# Reshaping a minibinder for a dioxygenase ferredoxin subunit

The target is the ferredoxin subunit of bifunctional 3-phenylpropionate/cinnamic acid dioxygenase.

Target sequence: MLEVCALAELPAGERRTVAWEGTEIGVFNCDGEILAIEDVCTHDGASLGDGPLDTGACTVECPRHGALFDLRTGAALTLPAYIPVETFPVLVEDGQIKIEVE

Starting binder: MKASDLSKEEQITFRQLFINVLLRKQAEKHPKLPKLRHLSEEEVYEILYESADEIIEKFYEKTGIKLTEKDLKEIIDYNVWLVFNV

Predicted complex (target, then binder):
């Protein structure tokens, strides 16, 4: 399990990036649901970075070409990406957010 | 009909069908591969045209627009161009 932060440190609508073995993982609070995806657009490898987060739809938009990804499933929802991003199981335990990285 | 003749919402609907068909057909054709992979332009066209009737039917179900085969070709060409050139 990879430690992310305290739940109190990630309020709704916020995100945080953690690094694990050369991979960046984005961790999002989507209106109370804590979700984690690989923070790399599958179209061209761009960082999803600070791309728009839609907490109503629970999606993130790649800032380079606008590919939209579902945070719950990792699915690519629009072109130019069509391959999903990887998702990571999230555990919130004793007020701490952790992710499963294998 | 050109891709630009569709509304933004209709274009998104088409692109979701496009993605769904590619992923499903890739998994069916290569069931032993552990992960989905990026496809060549030739592979993308092959899959989409094999699935033309399904795409036309589902697009009609979602939008009320009945694409001809000529319309489908025009819209596929534009969206394939986006995938490989943008």
């Amino acid at each position: 399990m990879l430690e992310v932060c305290a739940l109190a440190e990630l309020p709704a609508g916020e995100r945080r990036t953690v690094a694990w073995e050369g991979t960046e993982i984005g961790v999002f609070n989507c209106d109370g649901e804590i979700l984690a995806i690989e923070d790399v657009c599958t179209h061209d490898g761009a960082s999803l970075g600070d791309g728009p987060l839609d907490t109503g739809a629970c999606t993130v938009e790649c800032p380079r070409h606008g590919a939209l990804f579902d945070l719950r499933t990792g699915a690519a929802l629009t072109l130019p990406a069509y391959i999903p991003v990887e998702t990571f199981p999230v555990l919130v335990e004793d007020g701490q957010i952790k992710i499963e990285v294998e | 009909m050109k891709a630009s003749d569709l509304s933004k919402e209709e274009q998104i609907t088409f692109r979701q069908l496009f993605i769904n068909v590619l992923l499903r057909k890739q998994a069916e054709k290569h069931p032993k591969l552990p992960k989905l992979r990026h496809l060549s332009e030739e592979e993308v066209y092959e899959i989409l045209y094999e699935s033309a009737d399904e795409i036309i039917e589902k697009f009609y179900e979602k939008t009320g627009i009945k694409l001809t085969e000529k319309d489908l070709k025009e819209i596929i060409d534009y969206n394939v161009w986006l995938v490989f050139n943008v």

However plausible they look, all structures and binding effects here are computed, not measured.

## Round 1: L39P+V83I

What happens with proline in a binder loop and isoleucine in helix 3? L39P+V83I is predicted to be strongly deleterious, so the starting design remains the incumbent. Originally, the backbones of Leu39 and Val83 hydrogen-bond to target Tyr82 and His43, respectively. Proline may disrupt the first bond, but the variant cannot be placed reliably on the target, and neither replacement is tested alone here.

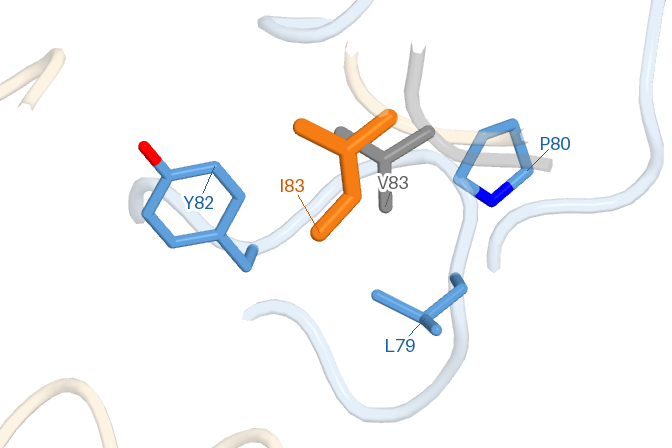
V83I, with the old side chain in gray, the new one in orange, and target Leu79, Pro80 and Tyr82 in blue. Each close-up shows one of several predicted models, with close polar atoms joined by dashes; the text counts only contacts that most of the models share.

## Round 2: L82Y

Does an aromatic ring suit helix 3? L82Y is predicted to be neutral, and leucine stays. Binder Leu82 only grazes target His43 and Pro80, whereas tyrosine rests against Leu79 and Pro80. Meanwhile, binder His38 loses contact with target Tyr82, perhaps offsetting the gain.

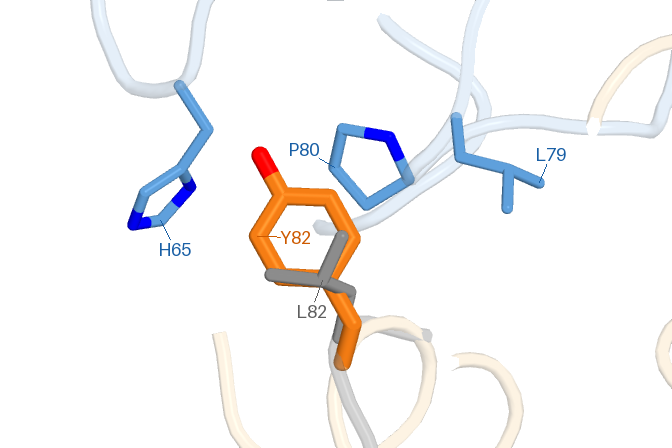
L82Y beside target His65, Leu79 and Pro80.

## Round 3: I19F

What about a ring in helix 1? I19F is predicted to be severely deleterious and is dropped. Binder Ile19 nestles among target Leu77, Thr78, Leu79 and Tyr82. Phenylalanine may fit that space poorly, though there is no trustworthy model of the complex to confirm it.

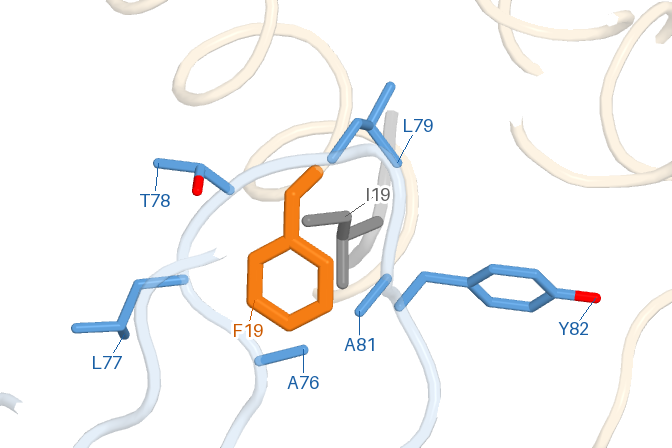
I19F among target Leu77, Thr78, Leu79 and Tyr82.

## Round 4: R37S+V86T

How do two small hydroxyl-bearing side chains fare? R37S+V86T is predicted to be highly deleterious, leaving the incumbent unchanged. Binder loop residue Arg37 skims target Tyr82 and Ile83, while the terminal Val86 contacts target His65 and makes a backbone hydrogen bond to His43. The variant yields no dependable bound structure, so the cause remains unclear.

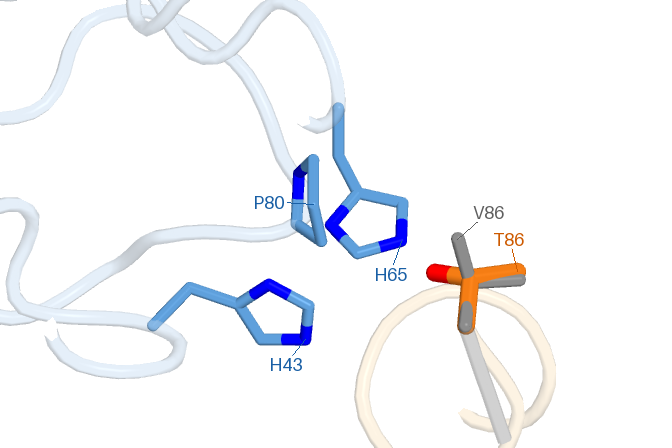
V86T near target His43, His65 and Pro80.

## Round 5: R15Q

What does exchanging arginine for glutamine do in helix 1? R15Q is predicted to be beneficial and joins the incumbent. Binder Arg15 simply lies against target Leu79. Gln15 keeps that contact and adds a hydrogen bond to the leucine's backbone, suggesting that the shorter, uncharged side chain puts its polar end where this target loop can use it.

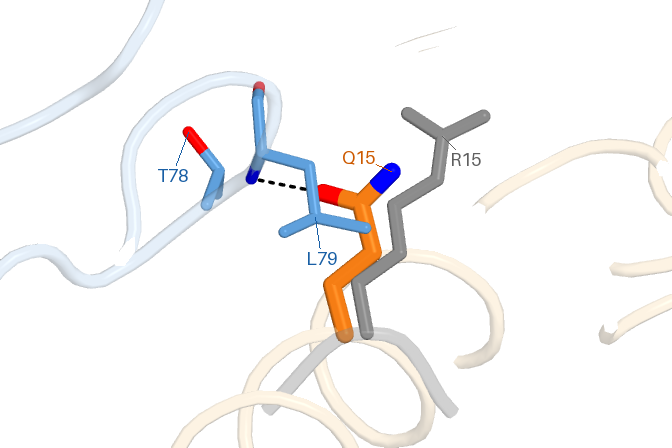
R15Q alongside target Thr78 and Leu79.

## Round 6: Q16N

Does the length of the neighbouring amide matter? Shortening it with Q16N is predicted to be deleterious, so binder Gln16 stays. Both side chains merely brush target Leu77, and these contacts do not account for the difference.

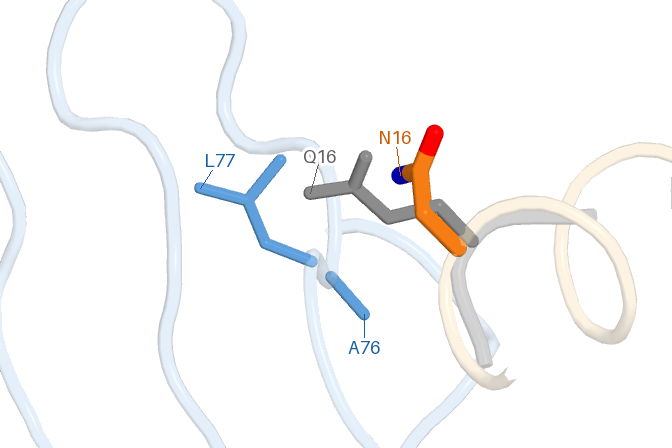
Q16N next to target Ala76 and Leu77.

## Round 7: N79V

How does valine compare with asparagine in helix 3? N79V is predicted to be deleterious and is set aside. Either residue touches target Leu79, but the surroundings shift. Binder Val83 trades target Leu79 and Tyr82 for Pro80, and binder Leu39 gains packing against Tyr82 as His38 loses it. This rearrangement may outweigh any advantage of facing leucine with a hydrophobic partner.

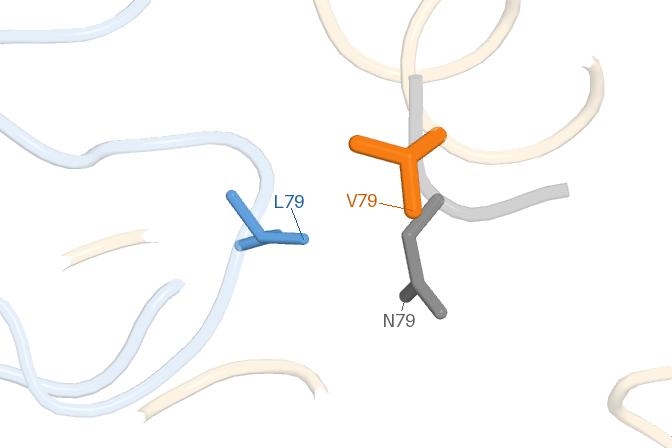
N79V on the binder, opposite target Leu79.

## Round 8: R37Q+V86L

What if positions 37 and 86 take glutamine and leucine? Together, R37Q+V86L is predicted to be beneficial, and both replacements carry forward. Like the arginine, binder Gln37 hardly reaches target Tyr82 and Ile83, and Leu86 meets target His65 just as valine does. Leucine might cover the histidine more fully, but the contacts reveal neither a clear cause nor which replacement matters.

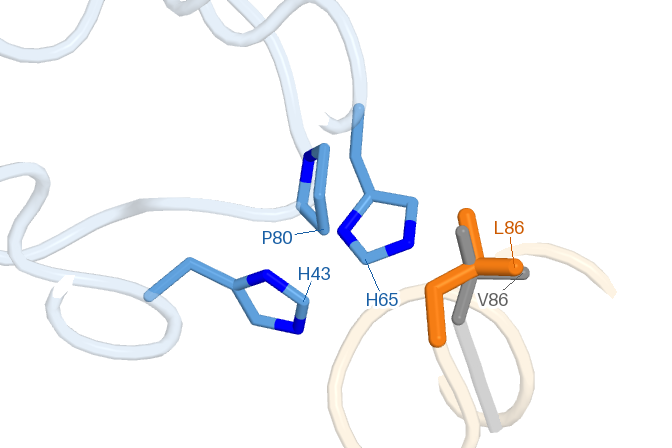
V86L with target His43, His65 and Pro80.

## Round 9: L36P+V44M

How does a loop proline combine with methionine in helix 2? L36P+V44M is predicted to be beneficial, giving a new incumbent. Binder Pro36 contacts target Ile83 as well as Pro84, leucine's partner. Met44 reaches target Tyr82, whereas valine has no lasting target contact.

Elsewhere on the binder, Leu39 gains packing against Tyr82, Leu23 loses it, and Gln16 gives up a hydrogen bond to the target's Leu77 backbone. The new nonpolar contacts plausibly outweigh these losses, although the credit belongs to the pair.

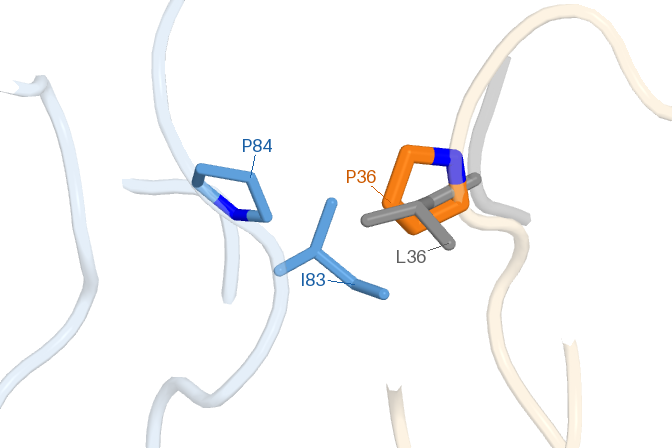
L36P beside target Ile83 and Pro84.

## Round 10: P36K+V83L

What follows from lysine in that loop and leucine in helix 3? P36K+V83L is predicted to be strongly deleterious and is discarded. Binder Lys36 forms a salt bridge with target Glu38 but leaves Pro84, and binder Lys35 loses its bridge to target Glu86. Binder Leu83 adds contact with target Pro80 while losing the backbone hydrogen bond to His43. The new interactions appear to be poor compensation for the old ones.

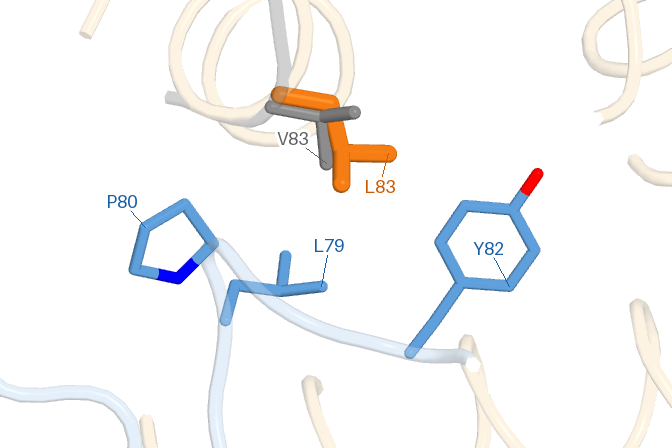
V83L facing target Leu79, Pro80 and Tyr82.

## Round 11: I19L+M44I

Are similar hydrophobic residues interchangeable in helices 1 and 2? I19L+M44I is predicted to be highly deleterious, so the incumbent stands. Leucine at binder position 19 picks up target Ala76 and Leu77 but loses Leu79. Ile44 still touches target Tyr82, although binder Leu39 stops packing there. Shape seems to matter beyond hydrophobicity, at one position or both.

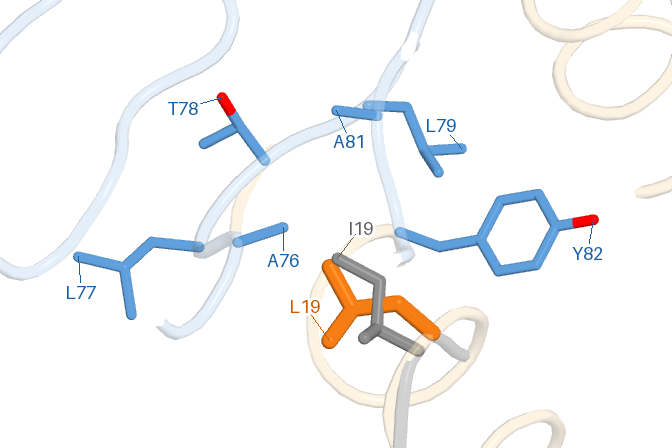
I19L amid target Ala76, Leu77, Thr78, Leu79 and Tyr82.

## Round 12: Q15T+L86H

What do threonine in helix 1 and a terminal histidine bring? Q15T+L86H is predicted to be severely deleterious, and neither is kept. Binder Thr15 touches target Thr78 and Leu79 but lacks glutamine's hydrogen bond, while His86 gains a backbone hydrogen bond to target His65. Binder Ile12 and Ile19 both lose target Thr78, so a less well-seated helix 1 may contribute.

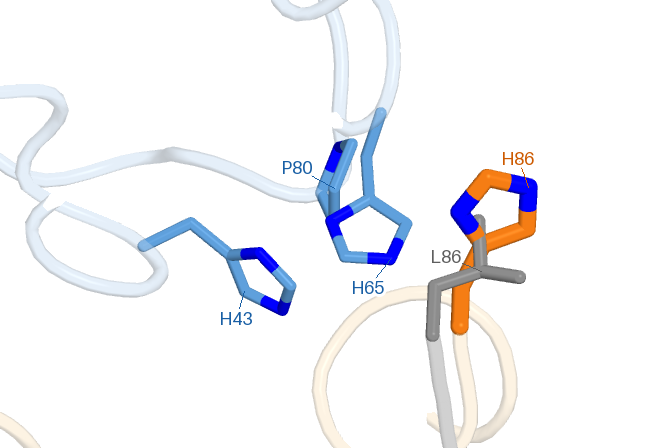
L86H near target His43, His65 and Pro80.

## Round 13: P36L+H38N

How does the loop respond to leucine at 36 and asparagine at 38? P36L+H38N is predicted to be deleterious and is not adopted. Leu36 retains target Pro84 but loses Ile83. Binder His38 hydrogen-bonds to the target's Thr42 backbone and leans on Tyr82 and Ile83, whereas Asn38 only skims them. Either loss could loosen the loop's hold.

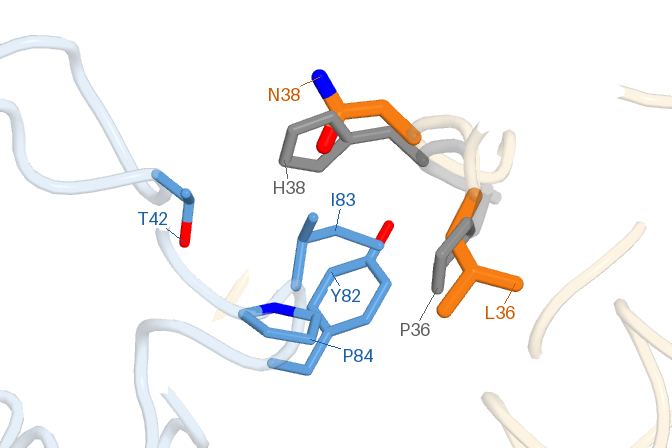
H38N and P36L with target Thr42, Tyr82, Ile83 and Pro84.

## Round 14: V83I

What does isoleucine at 83 do by itself? V83I is predicted to be neutral, so valine remains. The larger binder residue preserves the backbone hydrogen bond to target His43 and the packing against Leu79 and Tyr82, adding Pro80. This points toward L39P as the problem in round 1, though the incumbent has changed since then.

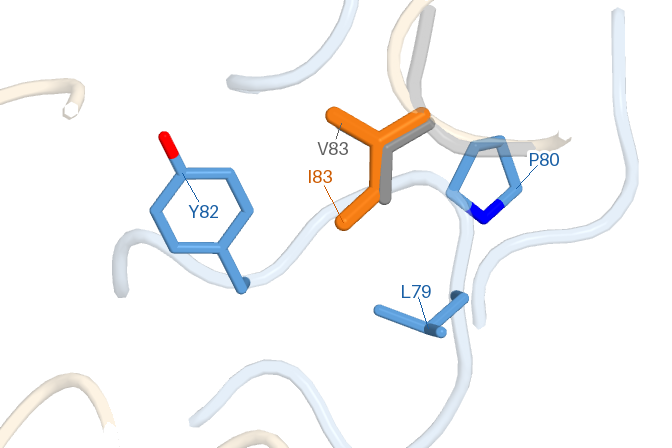
V83I against target Leu79, Pro80 and Tyr82.

## Round 15: I12R

Does a charge at position 12 make a difference? I12R is predicted to be neutral, and Ile12 stays in helix 1. Both residues lie against target Thr78, so the nonpolar stem of arginine may stand in for isoleucine.

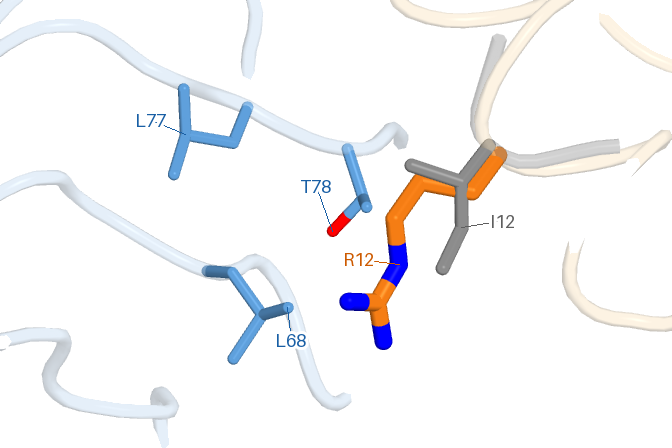
I12R with target Leu68, Leu77 and Thr78.

## Round 16: P36F

How does phenylalanine compare with the loop proline? The effect of P36F is predicted to be neutral, leaving proline in place. Both contact target Ile83 and Pro84, suggesting that covering this nonpolar patch matters more than proline's rigidity.

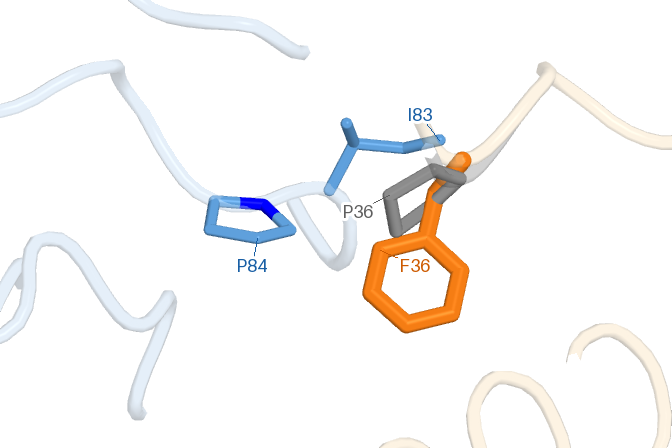
P36F alongside target Ile83 and Pro84.

## Round 17: H38Q+L86T

What about glutamine at 38 with a terminal threonine? H38Q+L86T is predicted to be neutral, and the incumbent holds. Binder Gln38 keeps the hydrogen bond to the target's Thr42 backbone and swaps histidine's packing for a hydrogen bond to Tyr82. Thr86 retains target His65 but loses Pro80. Glutamine may have the reach that asparagine lacks, though the two replacements could also offset each other.

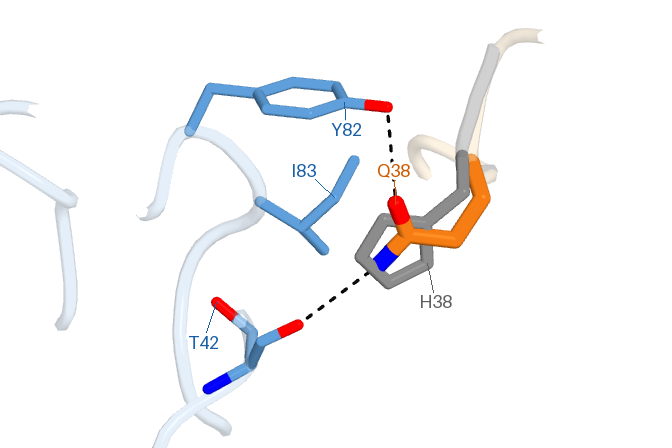
H38Q beside target Thr42, Tyr82 and Ile83.

## Round 18: I19K+Q37V

How do lysine in helix 1 and valine in the loop fare? I19K+Q37V is predicted to be strongly deleterious and is rejected. Binder Lys19 keeps target Tyr82 but loses Thr78 and Leu79, and binder His38 and Leu39 no longer pack against Tyr82. Position 37 remains peripheral, so a charge in the largely nonpolar site around position 19 is the likelier cause.

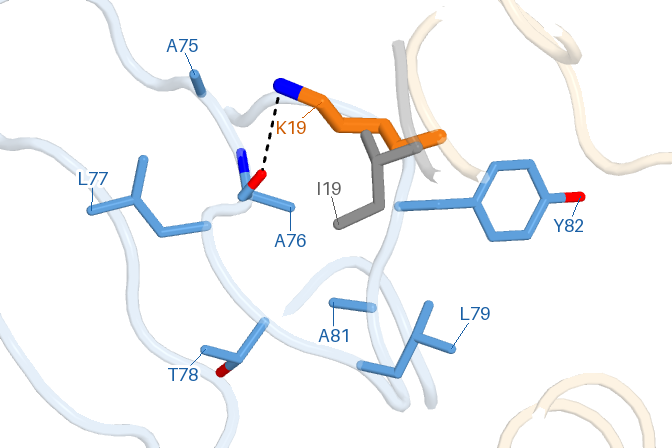
I19K among target Leu77, Thr78, Leu79 and Tyr82.

## What this target wants

The best design is the incumbent from round 9, carrying R15Q+L36P+R37Q+V44M+V86L. Relative to the start, this combination is predicted to be strongly beneficial.

Final binder: MKASDLSKEEQITFQQLFINVLLRKQAEKHPKLPKPQHLSEEEMYEILYESADEIIEKFYEKTGIKLTEKDLKEIIDYNVWLVFNL

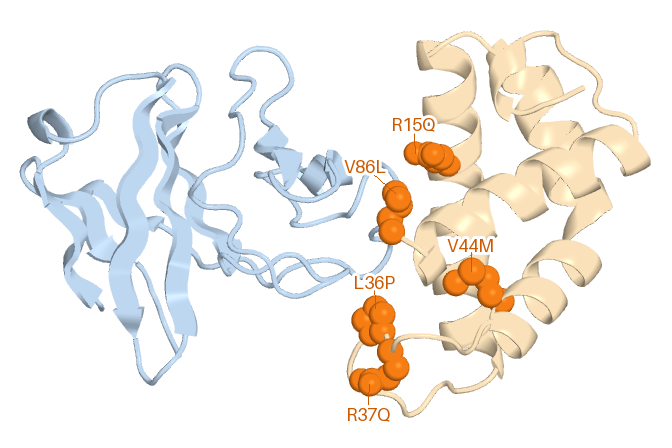
The final complex, with the target in pale blue, the binder in pale orange and side chains that differ from the start as orange spheres.

The predictions favor closely fitted, mostly nonpolar packing around target Leu79 and Tyr82. Binder Ile19 and Val83 span both, Phe18 and Asn79 meet Leu79, and Leu22, Leu39 and Met44 meet Tyr82. Proline or phenylalanine at binder position 36 covers target Ile83 and Pro84, while Leu86 rests on target His65 and Pro80.

They also favor polar side chains that reach the target's backbone: glutamine at 15 for Leu79, and histidine, or possibly glutamine, at 38 for Thr42. The best model retains the Lys35 salt bridge to target Glu86, along with the backbone hydrogen bonds of binder Leu39 and Val83.

On the binder, arginine at 12, tyrosine at 82 and isoleucine at 83 are tolerated without predicted gain. The predictions argue against phenylalanine at 19, asparagine at 16 and valine at 79. With less certainty, because they come paired with other replacements, leucine or lysine at 19, proline at 39, leucine at 83 and shorter polar residues at 15 or 38 also look best avoided.